The target was the putative pre-16S rRNA nuclease from Candidatus Collierbacteria.

Target sequence: MNHKSKIYLSLDPGLSQIGVAISHEGKLTEPLTTLESHDLINQIKVLIKKYHPDVIVIGEPNSGPIKDMALVLHDEIKSVFSREIVLHPEDLSSQEATQKMVEGGMAKQRRQEGNHAAAAALILQDYLDIKS

Starting minibinder: MSAALRAAMSRAMRSEDPDEGMAEFERAFEEYARRRGSRASSGRRARYLRLARSMIEDPDARRHPERDGLIDLFISLVEHLLSR

Predicted complex (target, then binder):
Amino acid sequence: MNHKSKIYLSLDPGLSQIGVAISHEGKLTEPLTTLESHDLINQIKVLIKKYHPDVIVIGEPNSGPIKDMALVLHDEIKSVFSREIVLHPEDLSSQEATQKMVEGGMAKQRRQEGNHAAAAALILQDYLDIKS
Amino acid sequence: MSAALRAAMSRAMRSEDPDEGMAEFERAFEEYARRRGSRASSGRRARYLRLARSMIEDPDARRHPERDGLIDLFISLVEHLLSR
Repeated sequence: MNHKSKIYLSLDPGLSQIGVAISHEGKLTEPLTTLESHDLINQIKVLIKKYHPDVIVIGEPNSGPIKDMALVLHDEIKSVFSREIVLHPEDLSSQEATQKMVEGGMAKQRRQEGNHAAAAALILQDYLDIKS
Repeated sequence: MSAALRAAMSRAMRSEDPDEGMAEFERAFEEYARRRGSRASSGRRARYLRLARSMIEDPDARRHPERDGLIDLFISLVEHLLSR
């Protein structure tokens, strides 16, 4: 079986929204969408059914409540997703996306939404680069 | 349905005494779980309580401009855990 056929989704469990990115065959990573915090696991189920990912990559900060949140999210997704789930160290990905958007002069609200999906794409790209 | 639990978490994160805030939240969490008839394991429930404590005790989380979004995310996960 060709391992290049894998579909990857990444989740950045940020503050108010969860960024999502995708990569087909481990190639170019692309921001996909953002998820609202309400009814989160059902929204994730929809993405799983729609895209049939082989791997879900969850950003895991070094410390603090978002790290603990990432661990909880991992457990909950495991209950609805039987394939591979990876917790990937997140360091500056969200900060880099935020900084780039601020430097671009985007609207505050749009910057917040785009930041999470862009951060998810950076996390996924970092994961794929390491696994190469 | 989870408004009371969300309110308890919000109060806990604003409490001047994080230990008291956490104790108040834990009582609300257990009451909510009991009302829902949850079959979640004690280990899974303990992990959610540890997360709640880390949010309640973290000064940066308590004063963060998006604190309410973080609370909403946490409550959404709790609802999934306890509502089956």

Nothing here was measured; every structure and every effect on binding is a prediction.

Honestly, the S54→K/E66→L/L73→W mutant looked like a step backward in predicted binding from its parent, the starting design. On binder helix 5, L73 had rested against target I18, S37, L40 and M69. The bulkier tryptophan left I18 and reached target P13, I66 and L73, while binder M55 and D58 came away from target P65. In the binder's loop, L66 traded the glutamate's hydrogen bonds to target S16 and Q112 for contact with L15, and on helix 3, K54 turned a hydrogen bond with target D68 into a salt bridge. No single change could be blamed, and none was kept.

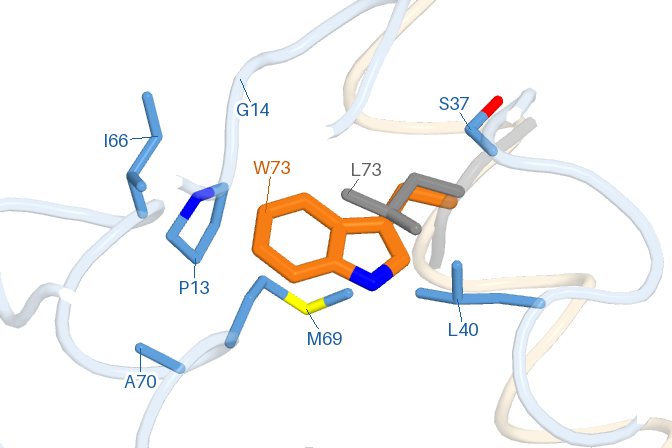
L73→W, with the old side chain gray, the new one orange and target residues including P13, S37, L40, I66 and M69 blue. These views use one predicted model apiece and draw its polar contacts as dashes; a bond that most other predictions lack is treated as absent in the text.

Next came L51→M/L73→D/F74→W; relative to the parent, predicted binding deteriorated sharply, and the binder could not be placed reliably. Its L51 had lain against target D68, M69 and V72, while its F74 only grazed M69. I suspected the aspartate most, since burying a charge beside target I18, L40 and M69 should be costly, but its effect was not isolated.

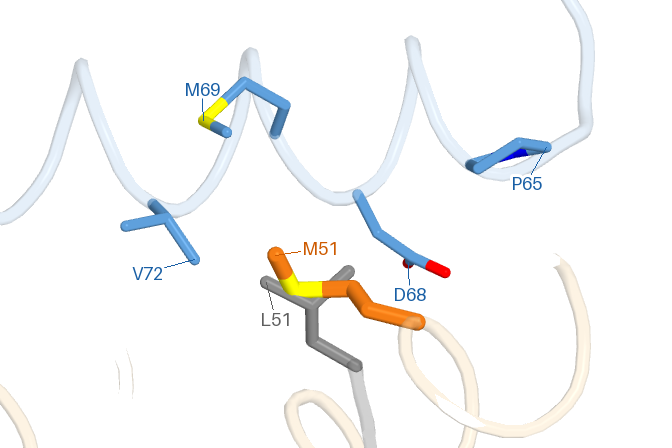
L51→M beside target P65, D68, M69 and V72.

E66→R rendered the binder less potent than the parent in the model. The loop glutamate had hydrogen-bonded to target S16 and Q112, whereas arginine merely brushed S16. The main-chain hydrogen bond between binder L70 and target L15 went too, suggesting that replacing an acceptor with a long, positively charged donor disturbed the neighbouring backbone.

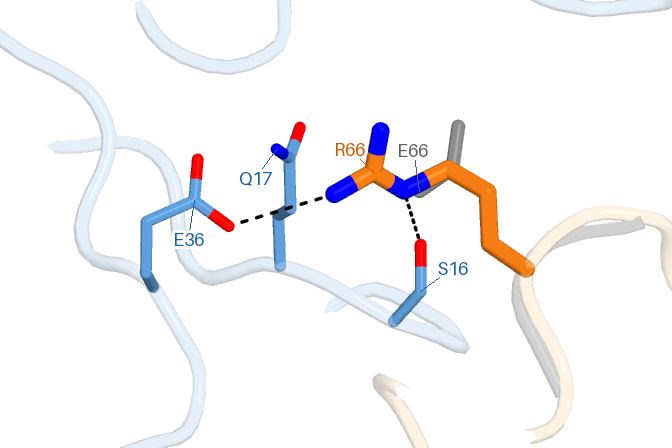
E66→R near target S16, Q17 and E36, with the old binder laid onto the new pose.

The M55→L mutant, on helix 3, looked like a wash in the prediction. Leucine kept the methionine's contact with target P65 and added M69, while binder F74 and L77 picked up target M69 and E76, respectively. Against that, binder S54 lost its hydrogen bond to target D68, and binder R47 its packing against target V72 and D75. The gains and losses may have cancelled, and the methionine stayed.

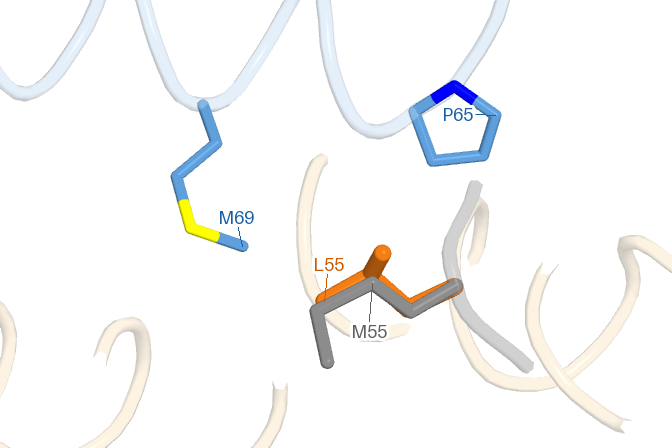
M55→L with target P65 and M69.

With E31→D/L73→M/L81→A, predicted binding improved greatly over the parent. Binder M73 kept hold of target I18, S37 and M69 and exchanged L40 for L15 and S16, although binder S76 lost its hydrogen bond to the target S37 backbone. Methionine is hydrophobic but unbranched and flexible, which plausibly let it follow the target loop around L15. Binder position 31, on helix 2, made no lasting contact, and position 81 only skimmed target E76 before and after. That made M73 the likeliest contributor, without proving it. This mutant became the parent, with all three changes carried forward.

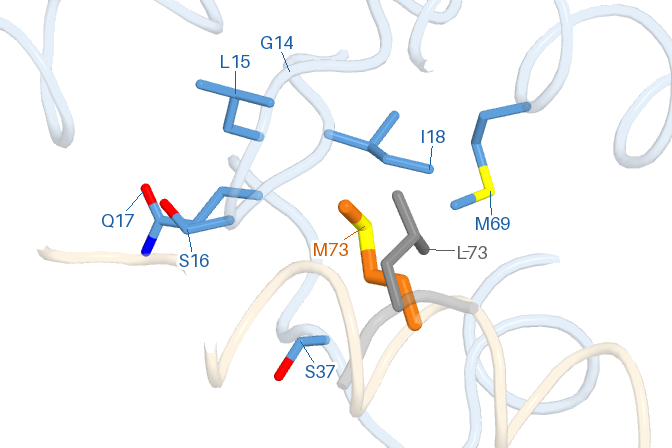
L73→M among target L15, S16, Q17, I18, S37 and M69.

R6→Y/E57→S/R84→Q left the binder less potent, by prediction, than its new parent. These positions, on helix 1, helix 3 and the C-terminal tail, had no persistent contact with the target in either form. Elsewhere, binder M55 and F74 gained target M69, while binder R47, S54 and M73 lost their packing against target D75, P65 and L15, respectively. The effect was presumably indirect, and the contacts did not reveal its source.

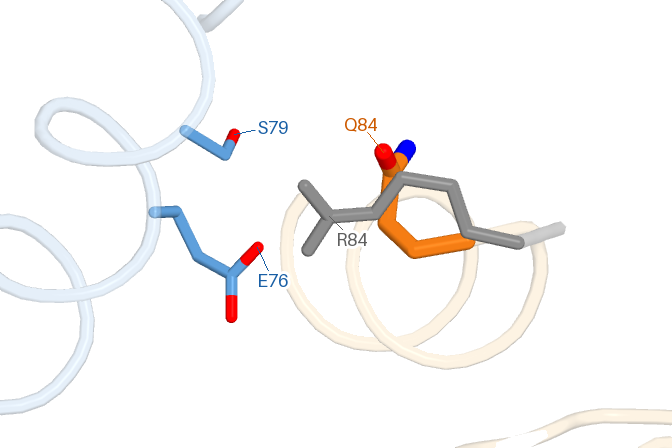
R84→Q with target E76 and S79.

Frankly, the S76→K mutant looked like a long step backward in the model. This helix 5 serine had nestled against target H38 and hydrogen-bonded to the backbone of D39 and L40. Lysine found no stable partner, and the losses spread along the helix: binder L70 lost its main-chain bond to target L15, and binder M73 and L77 left target I18 and L40, respectively. A small hydroxyl can sit close against a backbone, where a long side chain probably could not fit.

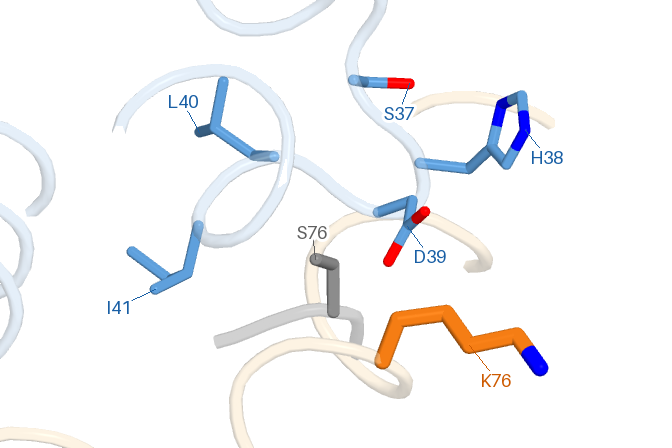
S76→K beside target S37, H38, D39, L40 and I41.

Then came H80→R, further along helix 5; predicted binding fell far below the parent's. Arginine still leaned on target I41 and replaced the histidine's hydrogen bond to target E76 with a salt bridge, which sounds attractive. But binder S76 lost target H38 and its bond to the D39 backbone, and binder M73 lost target L15. My reading was that accommodating the longer side chain unseated the helix, at a cost the charge pair could not repay.

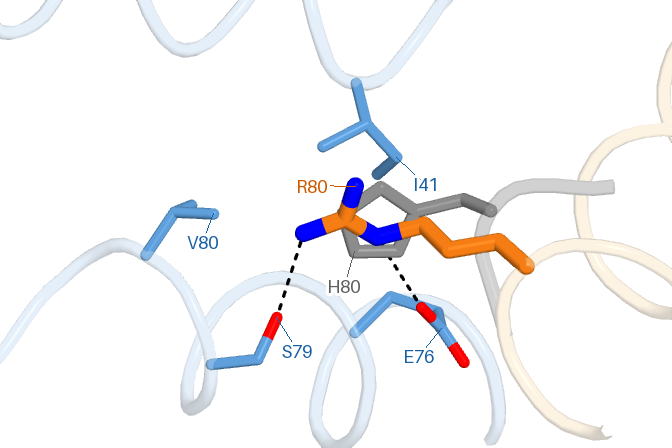
H80→R with target I41, E76, S79 and V80.

S76→R made for a binder predicted to be much less potent than the parent. Arginine did maintain contact with target H38, but the serine's hydrogen bonds to the D39 and L40 backbone were gone. Binder H80 also lost its bond to target E76, and binder L77 left target L40. Lysine and arginine thus told the same story: this site seemed to need a short hydrogen-bonding residue.

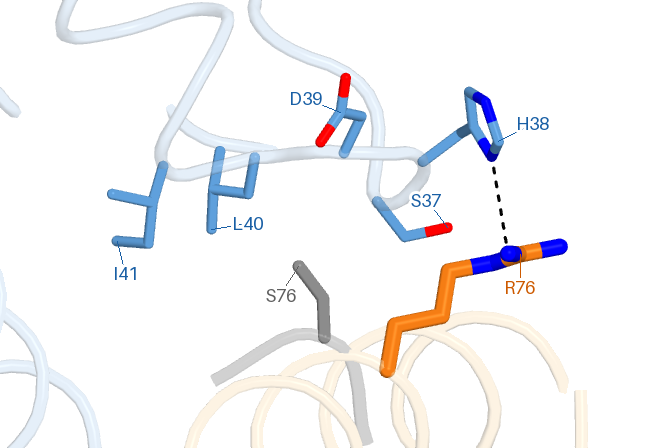
S76→R against the target segment from S37 to I41.

The L70→V mutant looked like a major setback for modelled binding. On helix 5, L70 had both rested against target L15 and bonded to it main chain to main chain. Valine did neither and met target I66 instead. Despite some new packing elsewhere, binder S54 and D58 lost target P65, and S54 its bond to target D68. Valine is shorter, branches next to the backbone and is less comfortable in a helix, so even this conservative swap may have shifted the binder's seating.

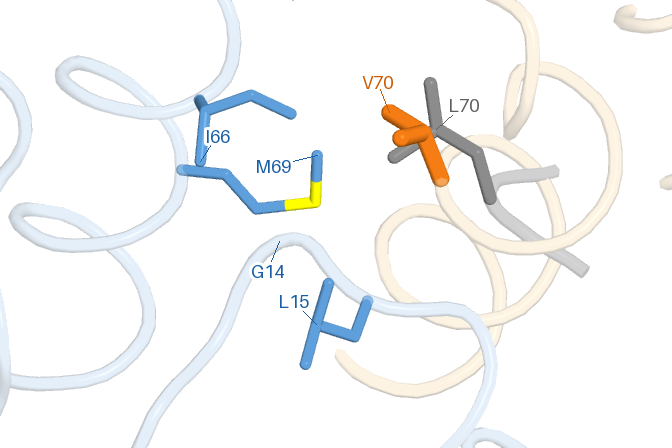
L70→V among target G14, L15, I66 and M69.

For H64→I, predicted binding persisted essentially unchanged from the parent. The loop histidine had touched target L15, and isoleucine made no lasting contact, but binder E66 moved its packing from target S16 to L15. Either that compensated or the histidine had contributed little. The change was not kept.

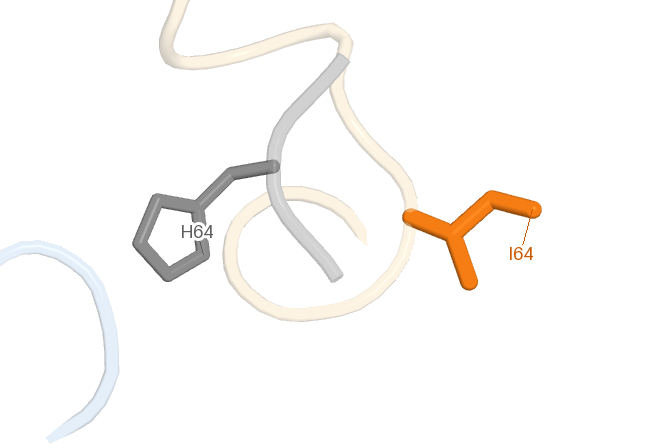
H64→I, with the old binder laid onto the new pose and no target residue near enough to draw.

L51→M/L70→D/D72→G rendered the binder far less potent than the parent in the calculation, leaving no trustworthy complex to inspect. Aspartate put a charge where binder L70 had met the hydrophobic target L15. Binder D72 had scarcely reached target S37, but glycine there could have loosened helix 5. L51→M had again arrived alongside more drastic changes, so its own effect remained unknown.

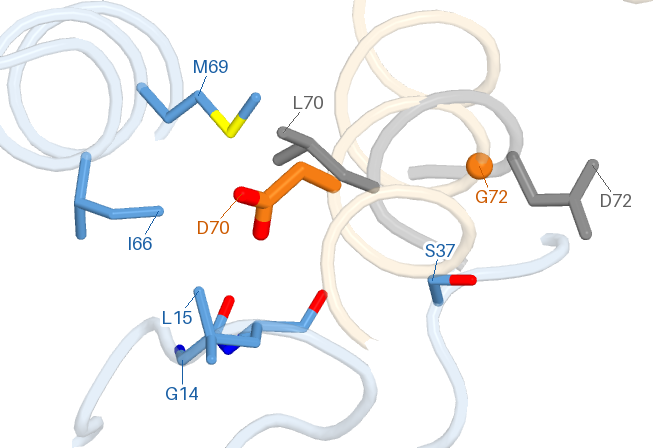
L70→D/D72→G with target G14, L15, S37, I66 and M69.

Honestly, the D58→G mutant looked like a big step backward in predicted affinity. The aspartate, in the loop after helix 3, had lain against target P65. Glycine lost that contact, and binder S54 slipped off P65 as well. Removing the side chain probably both uncovered the proline and made the loop more mobile.

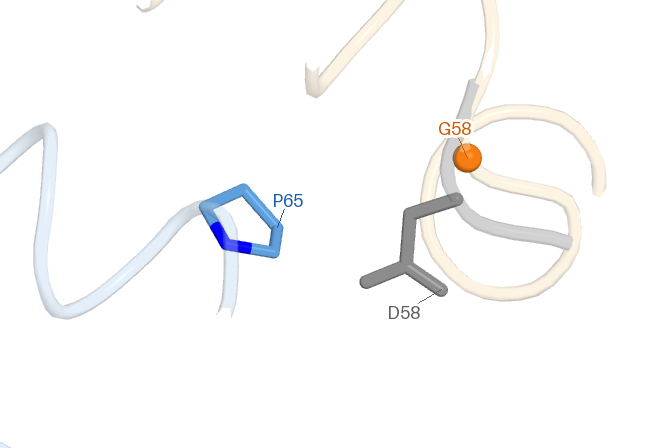
D58→G next to target P65.

Next was L51→F/M55→I/D58→M; computed binding stayed about level with the parent, which was retained. Binder F51 covered target D68, M69 and V72 as leucine had, binder I55 gave up a marginal touch on target P65, and binder M58 preserved the contact with that proline. Other contacts reshuffled, mostly around target L15. Set beside the glycine result, this hinted that position 58 needed a side chain more than a negative charge, though the accompanying changes could have masked a cost.

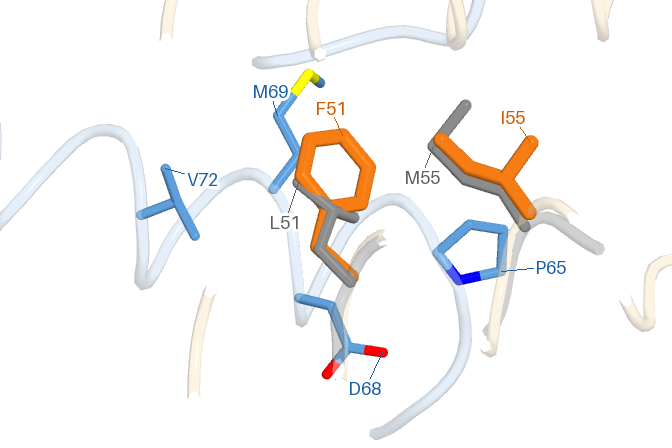
L51→F/M55→I facing target P65, D68, M69 and V72.

R50→Y/F74→L/H80→R was predicted to leave the binder far less potent than the parent, and no dependable bound arrangement emerged. Binder R50 and F74 had made only glancing contact with target D68 and M69, respectively. H80→R had been very damaging alone and may have accounted for much of the loss, so little could be concluded about the other two.

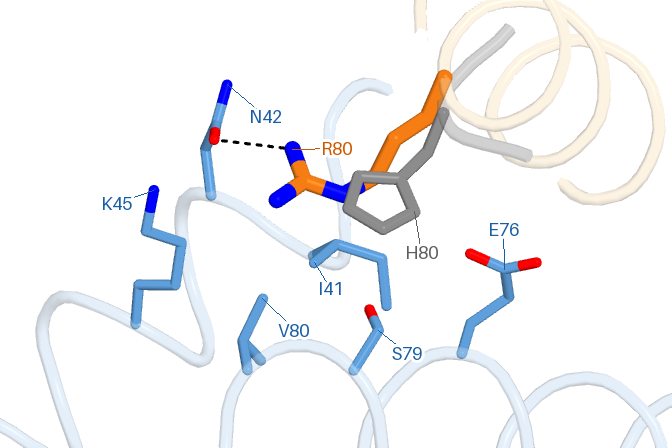
H80→R with target I41, N42, K45, E76, S79 and V80.

The H64→W mutant looked like a wash in the model and was set aside. Like isoleucine, tryptophan let go of target L15, and binder E66 again picked that residue up. Since such different side chains gave similar results, this loop position appeared peripheral.

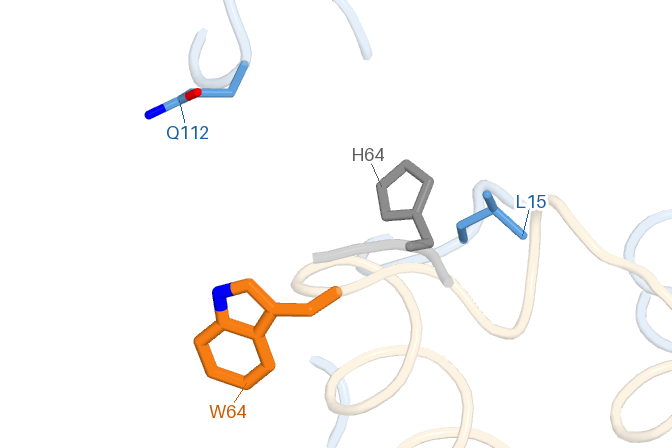
H64→W with target L15 and Q112.

With Y48→H, on helix 3, predicted binding improved relative to the parent. Histidine did what tyrosine had done, lying against target V72 and E76 and hydrogen-bonding to E76. The differences were elsewhere: binder R50, M73 and H80 gained packing against target D68, Q17 and E76, respectively, while binder S76 lost target H38. Perhaps making the same bond from a smaller ring let the helices settle more snugly. H48 was carried forward into the new parent.

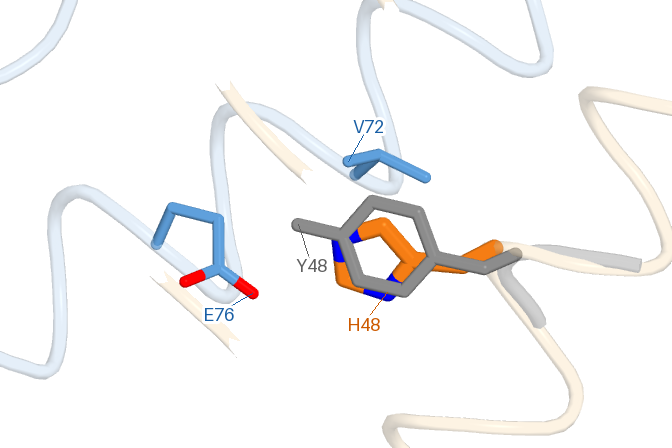
Y48→H against target V72 and E76.

S54→P rendered the modelled binder much less potent than that parent. Serine had touched target P65 and hydrogen-bonded to D68, whereas proline hardly reached D68. Earlier in helix 3, binder R44 lost its salt bridge to target E76, and binder H48 and R50 their packing against target E76 and D68. Proline lacks both the hydroxyl and a backbone NH, so it probably distorted the helix as well as removing a bond. New contacts from binder L70 and F74 to target M69 did not make up the difference.

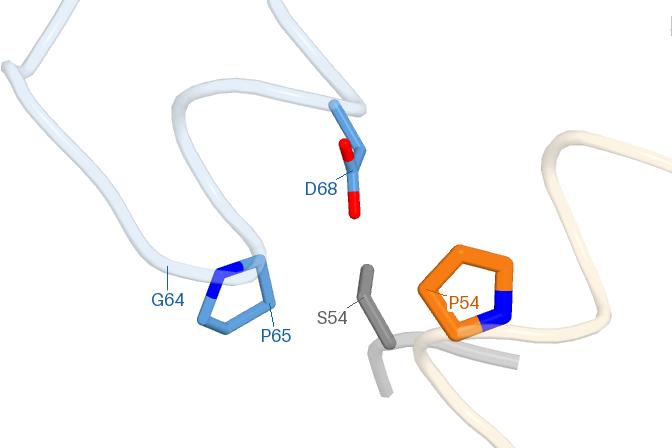
S54→P beside target G64, P65 and D68.

The best design overall therefore carried E31→D/Y48→H/L73→M/L81→A. It was predicted to bind far better than the start, with a confidently modelled interface.

Final sequence: MSAALRAAMSRAMRSEDPDEGMAEFERAFEDYARRRGSRASSGRRARHLRLARSMIEDPDARRHPERDGLIDMFISLVEHALSR

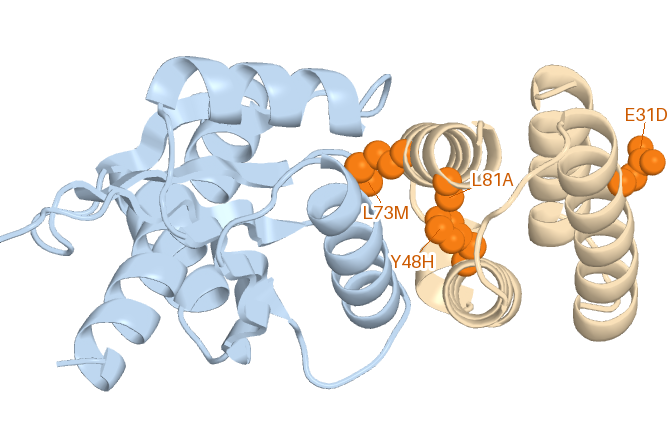
The whole final complex, with the target pale blue, the binder pale orange and the side chains that differ from the start as orange spheres.

Taken together, the predictions favored a binder that laid helices 3 and 5 over the target's hydrophobic surface around L40, M69 and V72, with polar bonds at the edges. On helix 5 they favored leucine at 70, with its main-chain bond to target L15; a flexible hydrophobe at 73, probably best as methionine; a small serine at 76 against the target D39 and L40 backbone; and histidine at 80 between target I41 and E76. Binder L77 filled the middle of this face but was never varied.

On helix 3 and the following loop, they favored histidine over tyrosine at 48, a hydrophobe such as leucine at 51, serine at 54 for target D68, a side chain at 58 to cover target P65, and glutamate over arginine at 66. Binder R44, R47 and R50 paired with target E76, D75 and D68, though none was tested alone, while binder positions 55 and 64 tolerated substitution. The predictions went against long basic residues at binder 76 and 80, valine at 70, glycine at 58 and proline at 54, and, less certainly, aspartate at 70 or 73 and tryptophan at 73. A new salt bridge or extra packing generally did not pay when the binder lost its hold on the target's loop backbone or on P65.